Side-chain changes in a nanobody against a biotin/lipoyl-binding carrier protein

The target is a biotin/lipoyl-binding carrier protein from Micrococcaceae, possibly one domain of a longer chain. Its site combines strand residues, including a methionine and isoleucines, with loops rich in aspartate and glutamate. The binder is a 120-residue nanobody, numbered sequentially rather than by an antibody scheme.

Target sequence: MAETIAADMGANVWKILVAPGDKVEEDDVFMILEAMKMEIPVTAEDSGTVLSIDVAEGDVVAPGQALIQFESE

Starting nanobody: QVKLQQSGGGLVQPGGSLRLSCAASESISGKNYMGWYRQAPGNQRELVATIADKGRTYYADSVKGRFTISRDNAKNTVYLQMNNLEPGDTAVYYCNLQVRGSDGVKTFYWGQGTQVTVSS

In silico complex, binder last:
């Protein structure tokens, strides 16, 4: 099932840890965001495959903005 | 309200080891992550390592291979074993608990902080 992983809050994209095609397991980290003077991991809720990445490191994102298209298993 | 009580830390020479512990005041049910952040003066809190309720771990690149996070769910405690310490590891280390509520809202809890100093 394809789904969009979106930002929960306004943040900067600090590090992207995955690439299109990567397989991930539940609780793996997709990327690290910077907000509120701390590094915040964005984690997978289910096992699956990364379809595409909608942002680049250094981007500023708003709440609800798409980060990753993900095919959950 | 969950309280996080940290122990461990201190002064160590380069190449040395320390183990940090952090106990939660009560059992944590539901999806959660325990972990460690560190902060040097003038910097933001850097994520060091996390461990999910189901045991999946994440490590920052700067500590991979040297630090090991673990948790004992029966004791509601998370541990950070720090080996081959370097002067760059000097910081205040903060225990963190992130809990996802049934409404999807994330709540962050913090320990009091403990100083780790790596100096010859």
């Amino acid at each position: 099932m394809a789904e969009t992983i979106a930002a929960d809050m306004g943040a900067n994209v600090w590090k992207i840890l995955v690439a299109p095609g990567d397989k991930v397991e539940e609780d793996d980290v997709f990327m690290i965001l910077e907000a509120m003077k701390m590094e915040i991991p964005v984690t997978a809720e289910d096992s699956g495959t990364v379809l595409s990445i909608d942002v680049a490191e250094g981007d500023v994102v708003a709440p609800g903005q798409a980060l990753i298209q993900f095919e959950s298993e | 309200q969950v309280k996080l009580q940290q122990s461990g830390g201190g002064l160590v020479q380069p190449g040395g080891s320390l183990r940090l512990s952090c106990a939660a005041s009560e059992s944590i049910s539901g999806k959660n992550y325990m972990g460690w952040y560190r902060q040097a003066p003038g910097n933001q809190r850097e994520l060091v390592a996390t461990i999910a309720d189901k045991g999946r771990t994440y490590y920052a690149d700067s500590v991979k291979g040297r630090f090991t996070i673990s948790r004992d769910n029966a004791k509601n405690t998370v541990y950070l074993q720090m080996n081959n310490l370097e002067p760059g590891d000097t910081a205040v280390y903060y225990c963190n608990l992130q809990v996802r509520g049934s409404d999807g809202v994330k709540t962050f809890y913090w320990g009091q902080g403990t100083q780790v100093t790596v100096s010859s």

Every structure and outcome here is computed, with no laboratory measurement behind it.

At the start, the binder's CDR1 and CDR2 face the target's acidic E25–D28 loop, its framework runs along target K37–P41, and its CDR3 reaches target D8, M38 and E45. All mutations are in the binder. Each mutant is built from, and compared with, the best design so far, called the template.

1. R100->K/K106->R swaps the basic side chains that form salt bridges with target E45 and D8, respectively. The mutant's predicted grip on the target is tighter than before, and it becomes the template. K100 keeps the E45 bridge and also lies against that residue, while R106 trades D8 for a hydrogen bond to target T43. A closer fit at E45 may help, but the mutations are not tested separately.

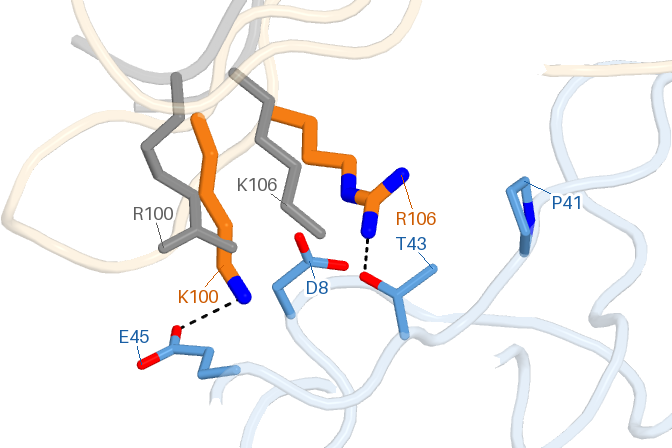
R100->K/K106->R near target D8, P41, T43 and E45, with old side chains gray, new ones orange and target residues blue. Throughout, dashed lines are the polar contacts of just the one model drawn; the text counts only contacts that most of the models share.

2. K54->R/Q98->M/R106->W changes a salt bridge to target E26, a faint contact with P41 and the hydrogen bond to T43. The model estimates that binding falls sharply, so the template stays. R54 turns to target E25 and D28, M98 finds no stable partner, W106 only grazes T43, and binder Q44 loses its hydrogen bond to target E34. R54 may be competing for the carboxylates that binder R56 already uses.

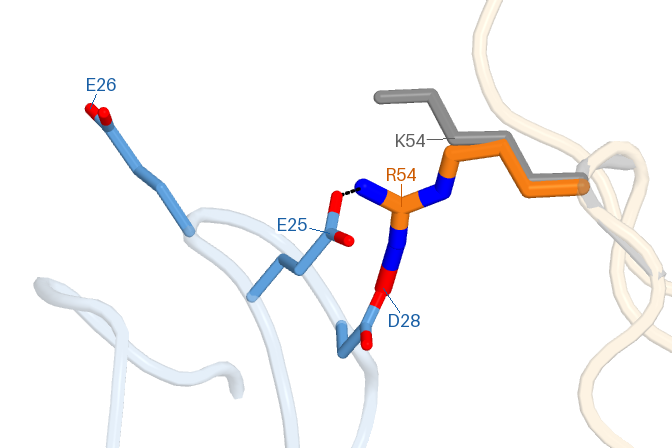
K54->R near target E25, E26 and D28, with the old binder laid onto the new pose.

3. In K31->H/R56->H/G104->S, K31 starts out paired with target E26 and D27, R56 with E25 and D28, and G104 just brushes D8. With these mutations, contact with the target should weaken greatly. H31, H56 and S104 hydrogen-bond to target D27, D28 and E45, respectively. Histidine is mostly uncharged at neutral pH, so its hydrogen bonds are probably poor replacements for salt bridges on an acidic loop.

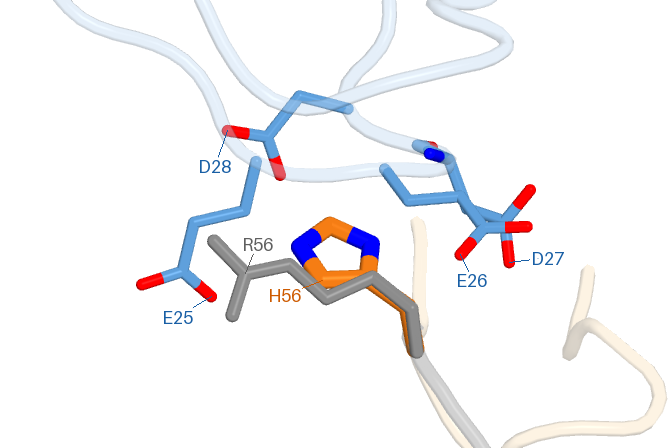
R56->H beside target E25, E26, D27 and D28.

4. R56->N/Y58->F/F108->V alters the arginine on the acidic loop, the tyrosine covering target L17, V29 and I32, and the ring against target M38 and I40. The modelled interaction loses much of the template's strength. The binder cannot be placed reliably, so new contacts are unknown. Losing both the charge at 56 and the bulk at 108 is a plausible cause.

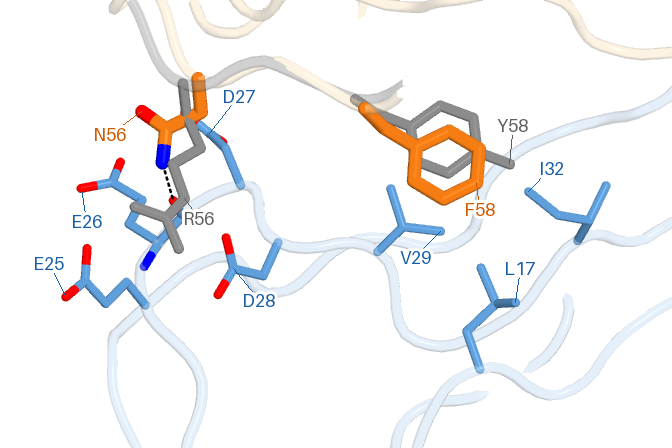
R56->N/Y58->F with target L17, E25–D28, V29 and I32.

5. Y33->D/A52->G/G104->L replaces a tyrosine that rests on and hydrogen-bonds to target D27 and T43, an alanine against D27, and the glycine near D8. The predicted grip is far looser, and the binder's position is uncertain. Aspartate at 33 removes the ring and would bring negative charge toward target D27, which probably repels it.

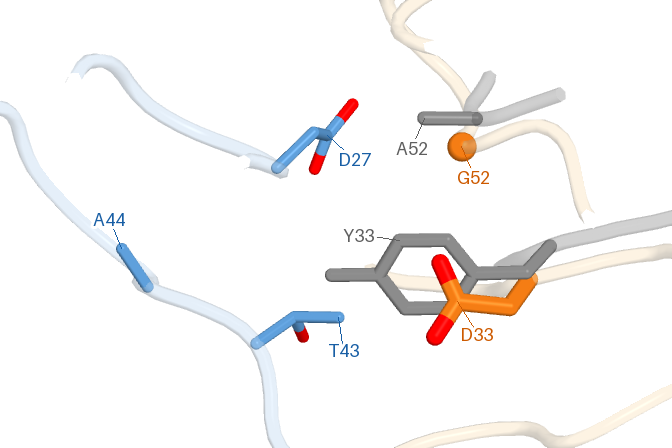
Y33->D/A52->G near target D27, T43 and A44.

6. Y33->F/R56->P removes the hydroxyl that serves target D27 and T43, along with the charge that serves E25 and D28. The model estimates a steep drop in binding and settles on no dependable arrangement. Neither new side chain can hydrogen-bond, and proline also restricts the backbone, so the hold on the acidic loop likely suffers from both sides.

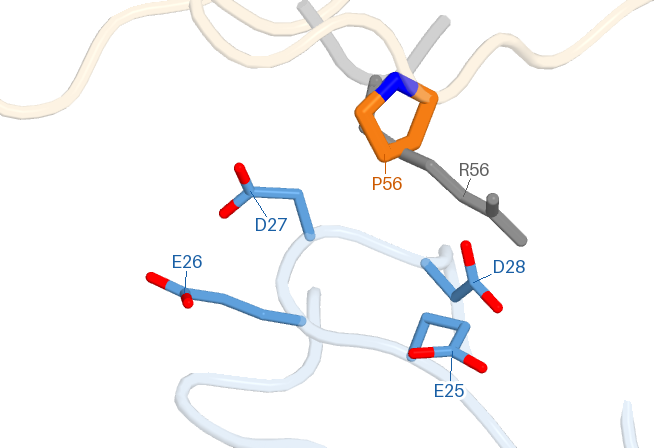
R56->P beside target E25, E26, D27 and D28.

7. Y33->P/A52->D/Y58->T changes residues lying against target D27, plus the ring over L17, V29 and I32. Contact with the target should become much weaker, and the predicted placement is not trustworthy. Likely costs are the missing aromatic surfaces and a new carboxylate next to target D27.

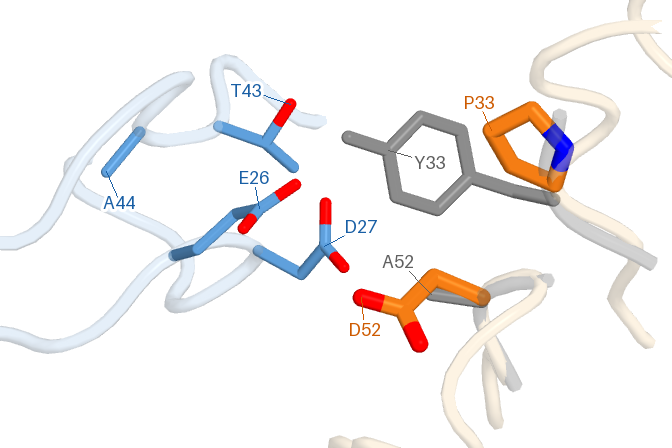
Y33->P/A52->D near target E26, D27, T43 and A44, with the mutant laid onto the template's pose.

8. K31->R/K100->H/R106->S involves the salt bridges to target E26, D27 and E45 and the hydrogen bond to T43. The modelled interaction falls far below the template's. R31 keeps its bridges and even reaches the backbone of target E45, but H100 only skims T43 and E45, and S106 makes no lasting contact. The lost charge pair at 100 is a reasonable suspect.

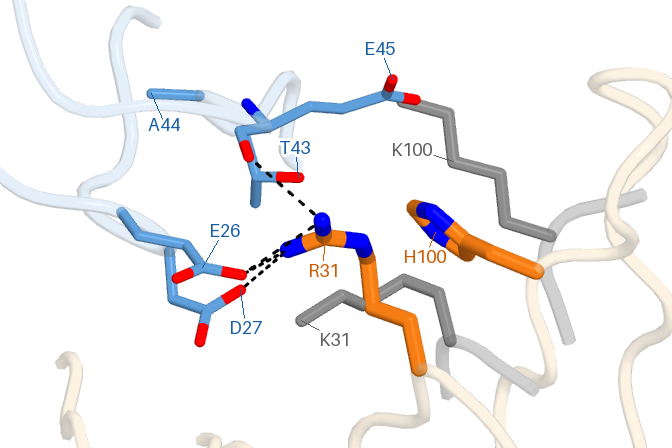
K31->R/K100->H with target E26, D27, T43, A44 and E45.

9. Y33->S/G104->A/R106->G changes the tyrosine on target D27 and T43, the glycine near D8 and the arginine bonded to T43. The predicted grip is looser than the template's. None of the new residues holds a steady contact, and binder K100 loses its bridge to target E45. Serine has a hydroxyl but is presumably too short to put it where tyrosine does.

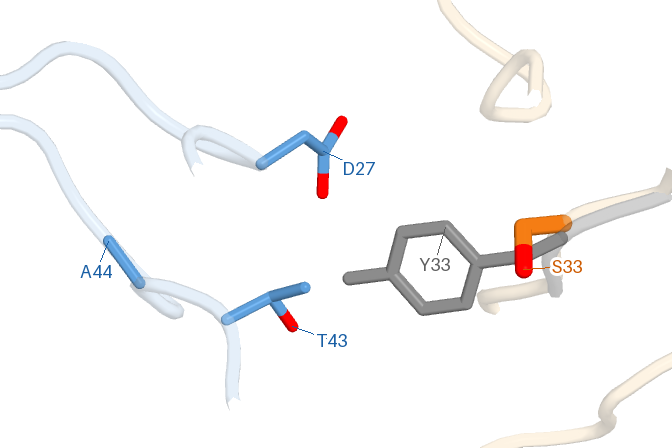
Y33->S near target D27, T43 and A44.

10. A52->S/Q98->F replaces the alanine against target D27 and the glutamine at the edge of P41. The model estimates diminished binding. S52 adds a hydrogen bond to D27, F98 has no regular partner, and binder R106 moves from target T43 to D8. These contacts do not clearly explain the loss, and an added hydrogen bond evidently guarantees nothing.

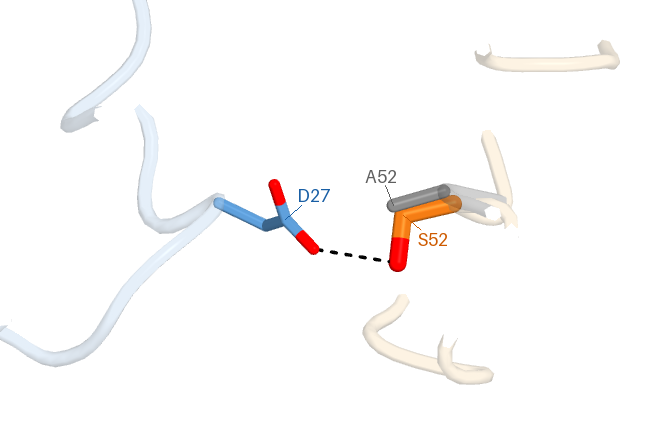
A52->S beside target D27.

11. K31->Y/Y33->R exchanges the chemistry of the lysine paired with target E26 and D27 and the tyrosine on D27 and T43. Contact with the target should weaken markedly. Y31 hydrogen-bonds to D27 and R33 to its backbone, but neither forms a salt bridge. Binder R106 shifts from target T43 to D8 and P41, and binder Q44 no longer rests on target E34. Positive charge appears to need the right position, even on an acidic surface.

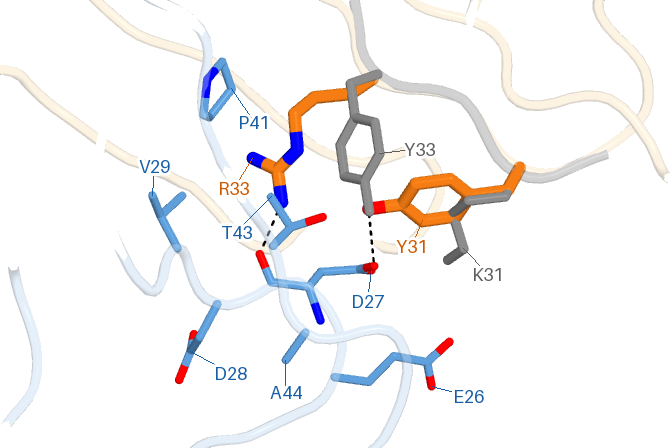
K31->Y/Y33->R with target E26–V29, P41, T43 and A44.

12. A52->S/K54->S/Q98->W alters the contact with target D27, the bridge to E26 and the light touch on P41. The modelled interaction loses strength against the template. Both serines hydrogen-bond to D27, W98 only grazes P41 and T43, and binder R106 and Q44 shift much as in mutant 11. The neutral hydrogen bonds probably fail to repay the lost bridge.

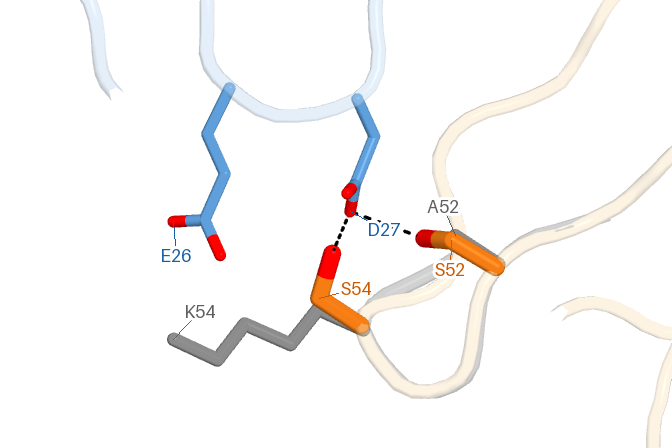
A52->S/K54->S near target E26 and D27.

13. Y58->F/Q98->V/F108->Y changes the ring on target L17, V29 and I32, the glutamine near P41 and the ring on M38 and I40. The predicted grip is looser than before. F58 keeps its partners, V98 has no stable one, and Y108 retains only M38. Binder Y33 also lets go of target D27, loses its hydrogen bond to T43 and leans on P41. That indirect disturbance may account for much of the loss.

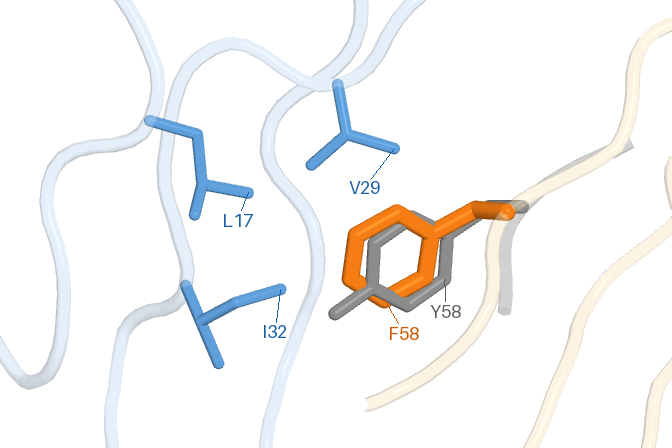
Y58->F against target L17, V29 and I32.

14. Q98->F/V105->D replaces residues that only brush target P41 and D8, respectively. The model estimates a large loss of binding. Neither newcomer makes a steady contact, binder Q44 and R45 no longer rest on target E34 and M38, and binder R106 moves from T43 to D8. D105 may be repelled by the acidic target, and changing Q98 may disturb the base of CDR3.

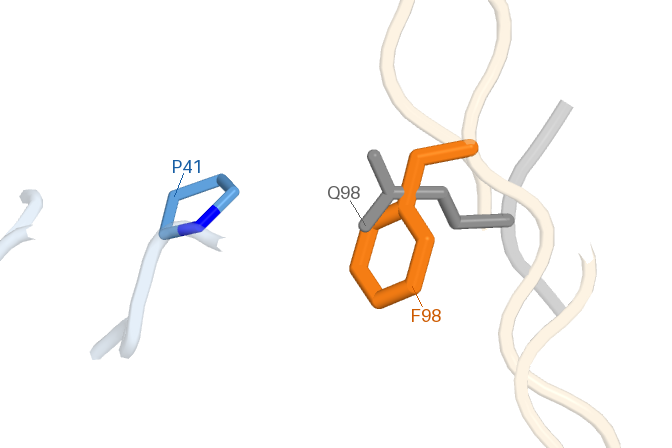
Q98->F near target P41.

15. Y58->F/R106->K removes the hydroxyl from the ring on target L17, V29 and I32 and replaces the arginine bonded to T43. Contact with the target should persist at about the same strength, and the template stays. F58 covers the same patch, while K106 pairs with target D8. The hydroxyl at 58 seems dispensable, which makes Y58->F an unlikely culprit in mutants 4 and 13.

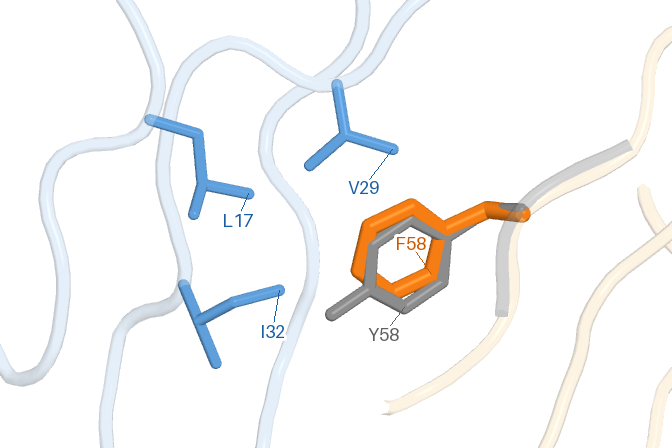
Y58->F over the patch of target L17, V29 and I32.

16. G104->H/R106->W/F108->W changes the glycine near target D8, the arginine bonded to T43 and the ring on M38 and I40. The modelled interaction gains strength, and this mutant becomes the template. H104 has no consistent partner and W106 just skims target E45, while W108 lies on M38 and I40. The larger ring may cover that hydrophobic pair better, though no mutant isolates it. Since W106 is also in mutant 2, it is unlikely to explain that steep loss alone.

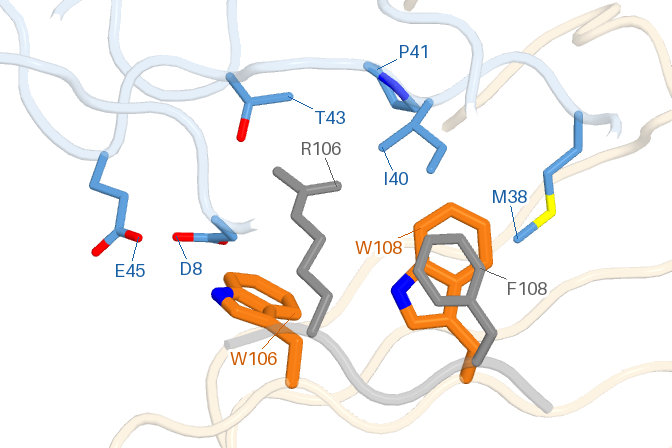
R106->W/F108->W with target D8, M38, I40, P41, T43 and E45.

17. Y33->F/R56->K/Y58->K alters the tyrosine bonded to target D27 and T43, the arginine lying on E25 and D27 and paired with D28, and the ring on L17, V29 and I32. The predicted grip is far looser, with no reliable placement. Keeping a charge at 56 does not rescue this combination. F33 cannot make the hydrogen bonds, and K58 would put a charge on a hydrophobic patch, both likely penalties.

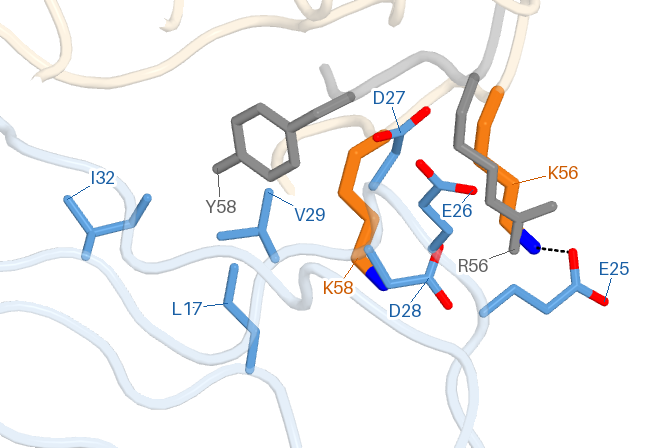
R56->K/Y58->K with target L17, E25–D28, V29 and I32.

18. K54->S/W106->I/W108->F changes the bridge to target E26, the slight contact with E45 and the ring on M38 and I40. The model estimates diminished binding, so the template stays. S54 hydrogen-bonds to target D27, I106 has no steady partner, and F108 reaches only M38. Giving up the E26 bridge and the cover on I40 probably outweighs the new bond.

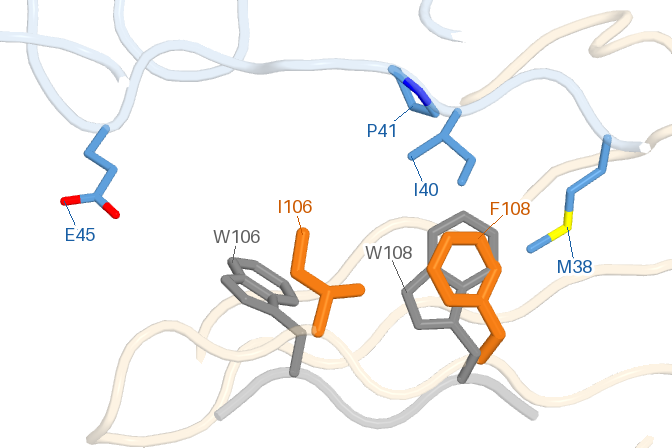
W106->I/W108->F near target M38, I40, P41 and E45.

The best design is mutant 16, which differs from the start by R100->K/G104->H/K106->W/F108->W. It is predicted to bind better than the starting nanobody, and its modelled interface is confident.

Final nanobody: QVKLQQSGGGLVQPGGSLRLSCAASESISGKNYMGWYRQAPGNQRELVATIADKGRTYYADSVKGRFTISRDNAKNTVYLQMNNLEPGDTAVYYCNLQVKGSDHVWTWYWGQGTQVTVSS

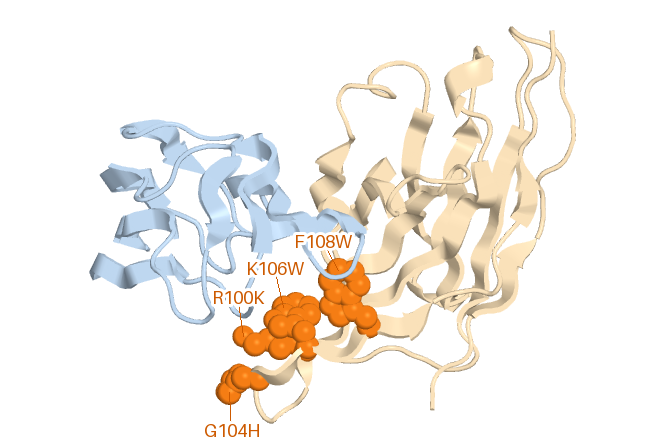
The whole final complex, with the target pale blue, the binder pale orange and side chains that differ from the start as orange spheres.

The predictions favor a binder that meets the target's carboxylates with well-placed positive charges: K31 for target E26 and D27, K54 for E26, R56 for D28 and K100 for E45. They also favor tyrosine at binder 33, whose ring and hydroxyl serve target D27 and T43. Every mutant that changes Y33 or R56 is predicted to bind less well, although other mutations always accompany these.

The hydrophobic patches appear to prefer aromatic rings: tyrosine or phenylalanine at binder 58 for target L17, V29 and I32, and tryptophan at 108 for M38 and I40. The binder's framework, never mutated here, holds target E34 and K37–P41 through Y37, Q44–L47 and W110, partly by backbone hydrogen bonds. Binder 104 and 106 seem more tolerant and make little contact in the best design.

The predictions argue against adding acidic side chains near this site, trading the salt bridges on target E25–D28 and E45 for neutral contacts, and shrinking the aromatic residues. They also favor keeping binder A52 and Q98, since every mutant that replaces either has weaker computed binding, however slight Q98's own contact is.